The site on this DUF4440 domain-containing protein from Burkholderiales poses a problem of mixed chemistry. Its helices and strands present methionines, isoleucines and aromatic rings, while acidic side chains, threonines and loop backbone lie alongside. A binder has to cover the greasy surface without burying those polar groups unpartnered. Here the binder is a nanobody of 122 residues. Every structure and binding outcome below is a computational prediction, not a measurement.

The target sequence: MNLNLNLNQAIEKLQTLCRQGDAAVLHREMFCADCSINGEGTPVITVGGDLLPMLTDMLKITPHLSIRSVRTVAINEGAAITWLEWTSPPAGGAGDQIAMRSLTAWRKEQDGWRIAADMYGFGPFAGN

The starting nanobody: EVQLQASGGGFVQPGGSLRLSCAASGAIPPGGDMGWFRQAPGKEREFVSAISLFFGSLHYYADSVKGRFTISRDNSKNTVYLQMNSLRAEDTATYYCAWGRRRGYDTEYDYWGQGTQVTVSS

Numbering runs sequentially along each chain and follows no antibody scheme. At the start, CDR2 makes most of the contact: binder F54, F55 and L58 lie on the hydrophobic surface, and binder G56 and S57 hydrogen-bond to target D57. Elsewhere, binder P30 meets target I98, binder Y60 meets target P43, and binder R103 meets target F122. Each trial changes the running best, which is initially this design.

Trial 1 makes L58F in CDR2, and the variant's predicted affinity probably sinks below the running best. The leucine rests against target M54, whereas with phenylalanine the binder cannot be placed reliably. The larger ring may be hard to accommodate in this version of the nanobody, but there are no new contacts to check that against. The leucine stays.

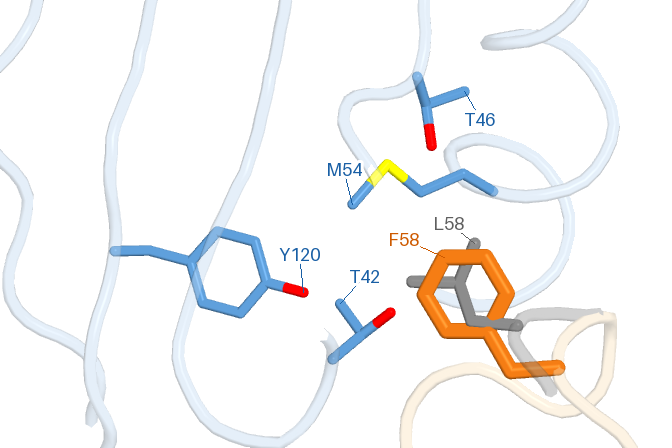
Binder change L58F with target T42, T46, M54 and Y120, the old side chain in gray, the new one in orange and target residues in blue. These views use one predicted model apiece and draw its polar contacts as dashes; the description keeps to bonds found in a majority of the models.

Trial 2 puts P30L into CDR1, and the computed verdict is improved binding. Both side chains lie against target I98, on a strand. Leucine is longer and frees the backbone from the proline ring, so it may settle more comfortably on the isoleucine. The gain comes even though binder F55 loses its contact with target M58. P30L is carried forward.

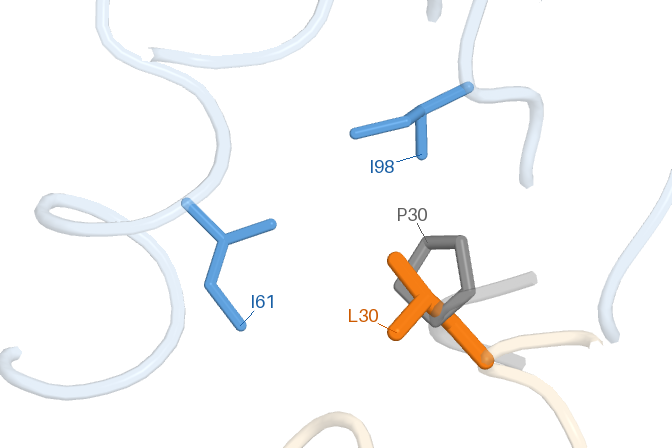
Binder change P30L beside target I61 and I98.

Trial 3 tests L58I, which according to the prediction binds far worse than the running best. Binder L58 now touches target T42 as well as M54, but the isoleucine variant has no dependable docking geometry. The two side chains are isomers, so shape is the likely issue: branching right next to the backbone may suit this position poorly.

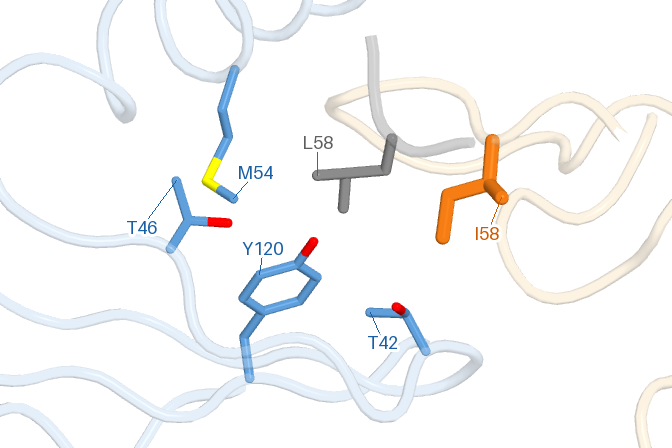
Binder change L58I among target T42, T46, M54 and Y120.

Carrying F54L in trial 4, the binder is expected to bind much more weakly than the running best. This CDR2 phenylalanine nestles among target M58, I61, T62, M100 and F122, and with leucine no convincing complex emerges. Methionines and aromatics pack well against a flat ring, and I suspect the smaller, branched leucine cannot reproduce that fit.

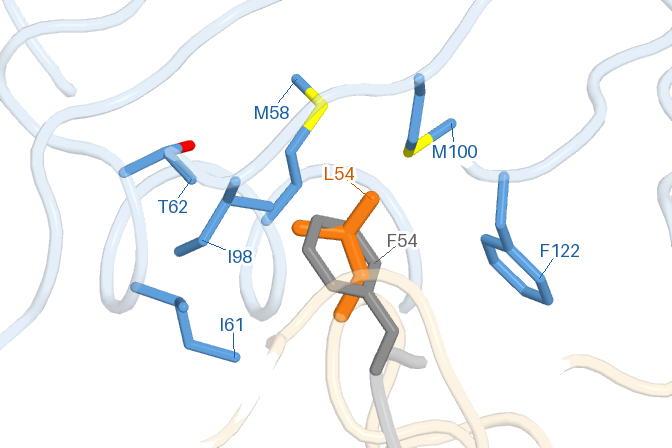
Binder change F54L with target M58, I61, T62, I98, M100 and F122.

Trial 5 introduces R101Y in CDR3, and modelled affinity probably stays level with the running best. The arginine forms a salt bridge with target E40, which the tyrosine only grazes. Meanwhile binder F55 regains target M58, so the loss and the gain may offset each other. The arginine is retained.

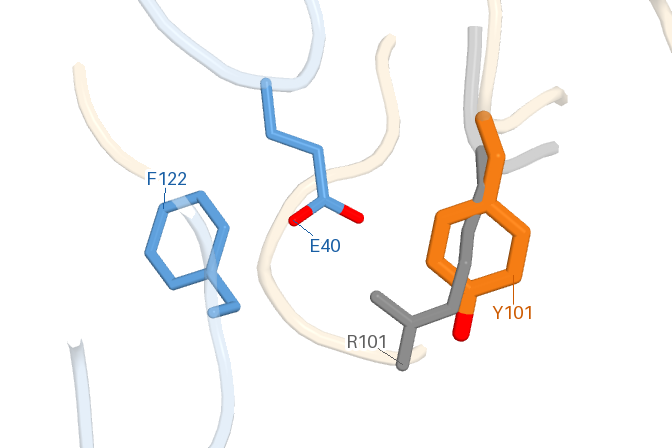
Binder change R101Y near target E40 and F122.

Trial 6 makes S57K in CDR2, and the predicted verdict is sharply worsened binding. The serine sits against target P53 and hydrogen-bonds to target D57 through both backbone and side chain. A lysine near an aspartate looks attractive on paper, yet this variant's placement is uncertain. The site probably calls for a short hydroxyl at the proper distance, which a long, flexible cation cannot supply.

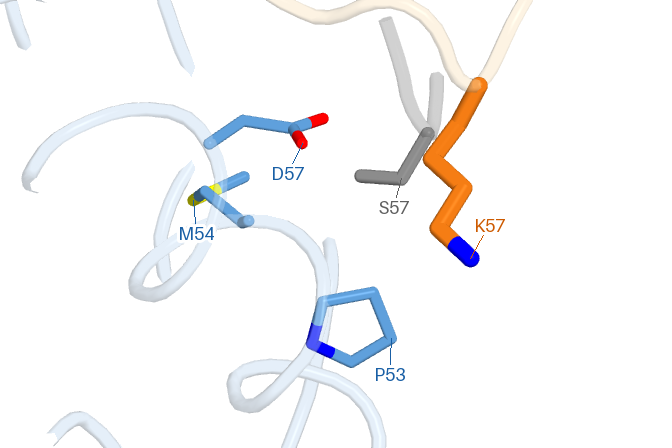
Binder change S57K beside target P53, M54 and D57.

Trial 7 combines F54Y in CDR2 with R102N in CDR3, and the prediction has the variant binding far worse than the running best. Beforehand, binder F54 occupies the hydrophobic cluster around target M58 and M100, while binder R102 merely brushes the target loop from G41 to P43. Afterward there is no trustworthy arrangement to inspect. Burying a tyrosine hydroxyl could be costly, but the effects of the two changes cannot be separated.

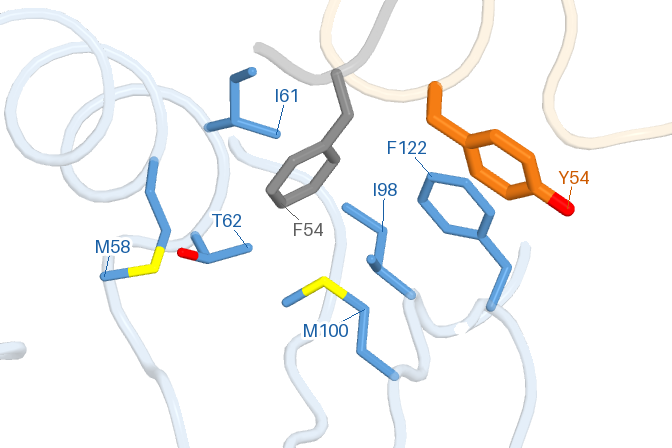
Binder change F54Y among target M58, I61, T62, I98, M100 and F122.

Carrying L58F again in trial 8, the binder is predicted to bind better than the running best. Phenylalanine keeps the leucine's partners, target T42 and M54, and presumably covers them more fully. The same change lost ground in trial 1, and the only difference now is binder P30L. The contacts do not explain that dependence, but a result in one background clearly need not hold in another. L58F joins the running best.

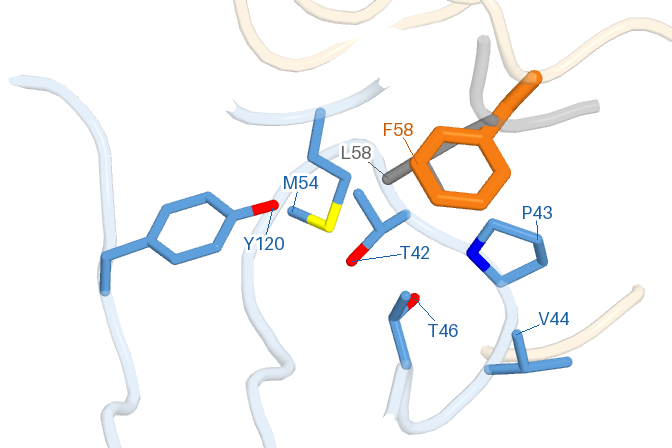
Binder change L58F with target T42, P43, V44, T46, M54 and Y120.

Trial 9 makes F55L in CDR2, and computed affinity probably falls far below the running best. The ring lies against target T42, M54 and Y120, reaching loop, helix and strand together. The leucine variant finds no well-defined position on the target. As at binder position 54, hydrophobicity alone seems insufficient without the ring's reach and flat face.

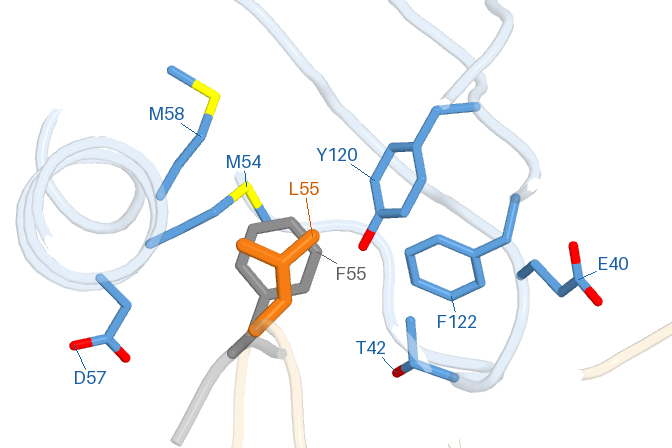
Binder change F55L with target E40, T42, M54, D57, M58, Y120 and F122.

Trial 10 puts G31P into CDR1, and the modelled verdict is greatly worsened binding. The glycine only skims target E40, G41 and F122, yet with proline the complex cannot be modelled with confidence. Proline adds bulk, removes the amide hydrogen and restricts the backbone, and any of these might disturb a loop passing so near the target.

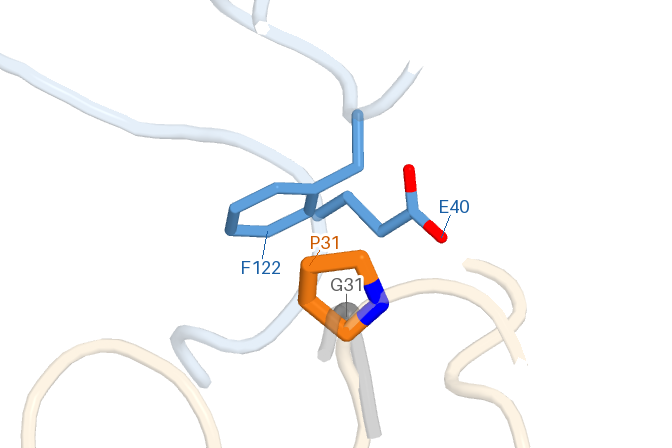
Binder change G31P, laid onto the earlier design's pose, near target E40 and F122.

Trial 11 tests G56P in CDR2, which according to the prediction binds better than the running best. The glycine's backbone hydrogen bond to target D57 gives way to packing of the proline ring on that same residue. My reading is that the added surface, perhaps with a stiffer loop beside binder F54 and F55, outweighs the lost bond. G56P is kept.

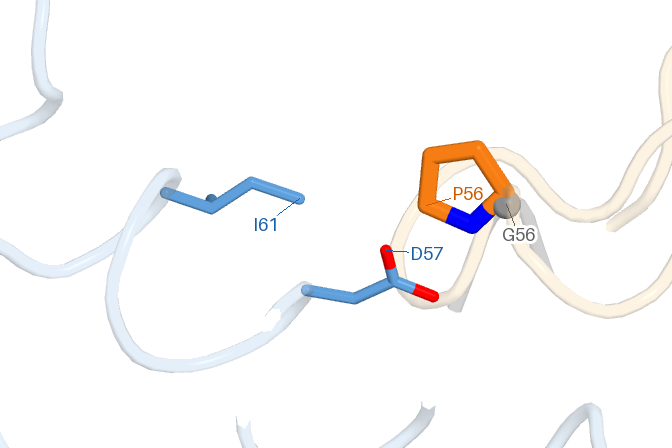
Binder change G56P beside target D57 and I61.

Carrying G100F in CDR3, the binder of trial 12 is expected to bind much like the running best. Neither the glycine nor the phenylalanine makes lasting contact with the target, so the extra ring apparently has nothing to engage. The running best is unchanged.

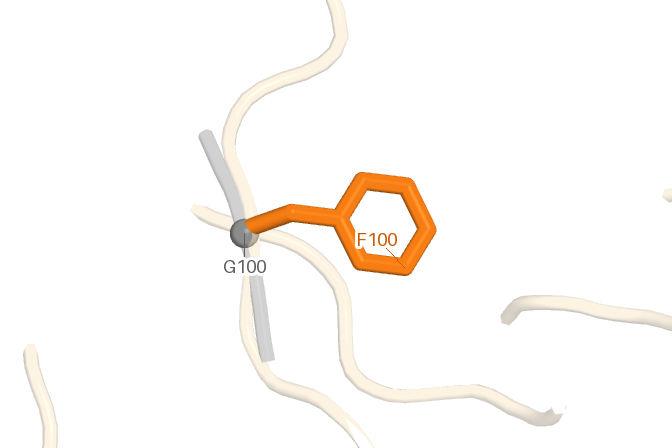
Binder change G100F, with no target residue close enough to be drawn.

Trial 13 pairs L30W with F54W, and predicted affinity probably drops far below the running best. Binder residue 30 leaves target I98 for F122, G123 and P124, while binder W54 keeps the phenylalanine's partners and adds target I98 and A99. The nanobody shifts as a whole: its F55 trades target T42 for M58, and its R102 comes off target P43. The indoles may be forcing a poorer fit despite their new contacts, though neither can be blamed individually.

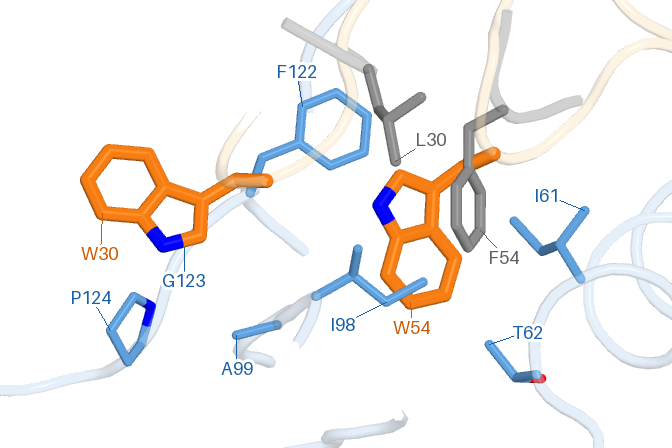
Binder changes F54W and L30W with target I61, T62, I98, A99, F122, G123 and P124.

Trial 14 brings P56F in CDR2 together with G104R in CDR3, and the computed verdict is severely worsened binding. Binder P56 rests on target D57, binder G104 has no persistent partner, and the variant yields no reliable complex. Replacing the compact proline could unsettle CDR2, or losing the glycine could reshape CDR3; this trial cannot tell them apart.

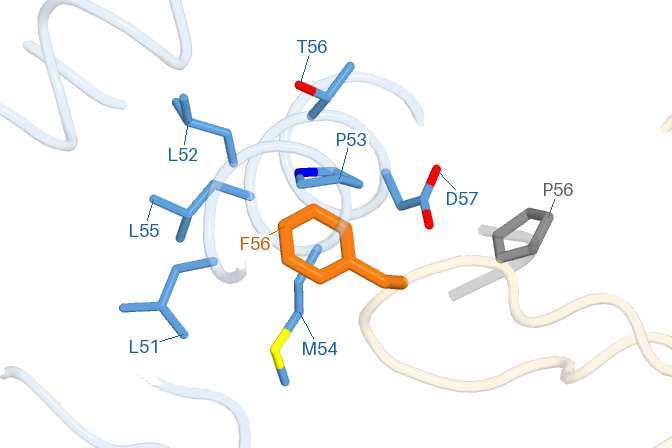
Binder change P56F, laid onto the earlier design's pose, along target L51 through D57.

Trial 15 makes S52Y and S57R, both in CDR2, and by the prediction the variant binds far worse than the running best. Binder S52 lightly touches target G41, and binder S57 holds target P53 and D57. With both enlarged, the binding geometry is unresolved. Crowding is plausible, and the result echoes S57K, although the tyrosine may contribute too.

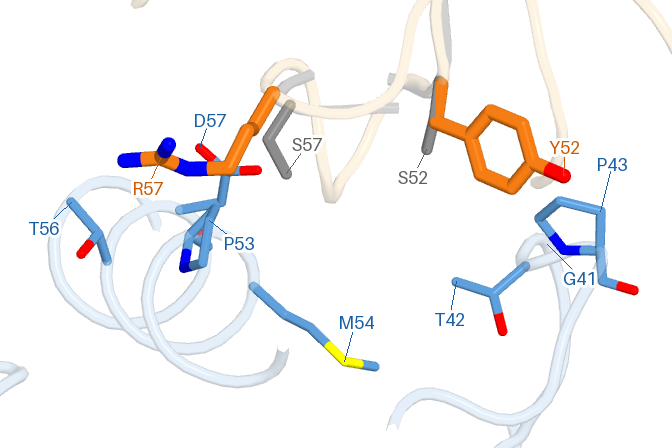
Binder changes S57R and S52Y, laid onto the earlier design's pose, with target G41, T42, P43, P53, M54, T56 and D57.

Carrying D33N in CDR1 and G100F in CDR3, the binder of trial 16 is predicted to bind better than the running best. The aspartate hardly reaches target G41, whereas the asparagine hydrogen-bonds to its backbone. Binder R101 gains packing on target E40, while binder F55 loses target T42 and binder R102 loses target P43. Binder F100 still has no steady partner and was neutral alone in trial 12, so D33N is the likelier cause. An amide can donate a hydrogen bond where a carboxylate cannot, and it removes a negative charge near target E40. Both changes are kept.

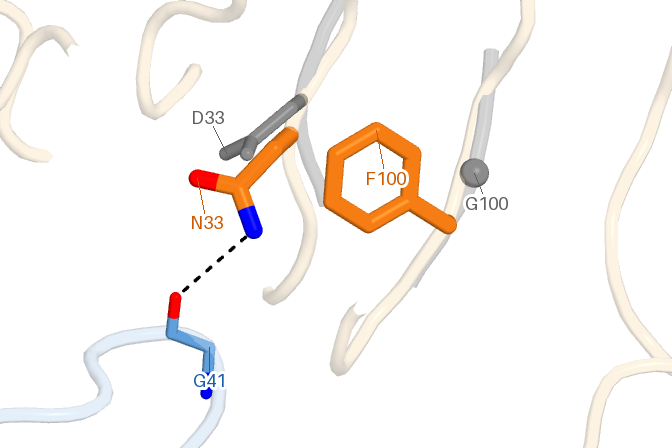
Binder changes D33N and G100F, with target G41.

This design is the overall best. It carries P30L, D33N, G56P, L58F and G100F, has a confidently modelled interface, and is predicted to bind far better than the start.

Its sequence: EVQLQASGGGFVQPGGSLRLSCAASGAIPLGGNMGWFRQAPGKEREFVSAISLFFPSFHYYADSVKGRFTISRDNSKNTVYLQMNSLRAEDTATYYCAWFRRRGYDTEYDYWGQGTQVTVSS

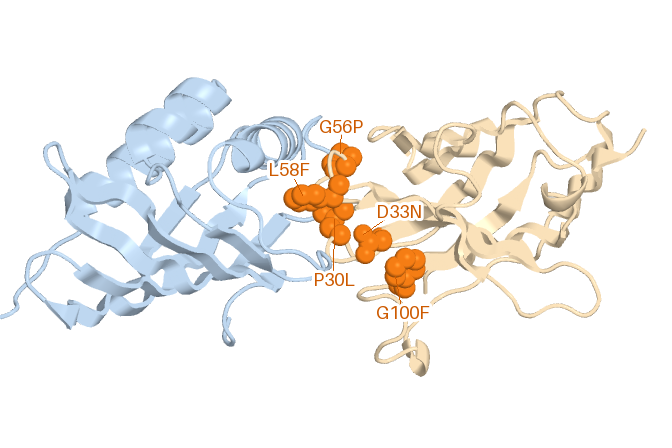
The whole final complex, with the target in pale blue, the binder in pale orange and the side chains that differ from the start as orange spheres.

What the predictions favor against this target is an aromatic CDR2 supported by short polar contacts. Binder F54 fills the cluster of target M58, I61, T62, M100 and F122, and binder F55 covers target M54 and Y120. Binder F58 lies on target T42 and M54, a benefit seen only with leucine at binder position 30, which ends up against target I98 and F122. At target D57, the preferred partners are proline at binder position 56 and a hydrogen-bonding serine at 57. Along the target loop, a neutral amide at binder position 33 suits the backbone of G41, and the binder's framework Y60 rests on target P43. Binder R101 pairs with target E40, though tyrosine there does about as well.

The predictions disfavor shrinking binder F54 or F55 to leucine, and placing isoleucine at 58, lysine at 57 or proline at 31. Bulkier residues at binder positions 30, 52, 54 and 56 also deserve caution, as does arginine at 57, with the reservation that those changes were tested only in pairs.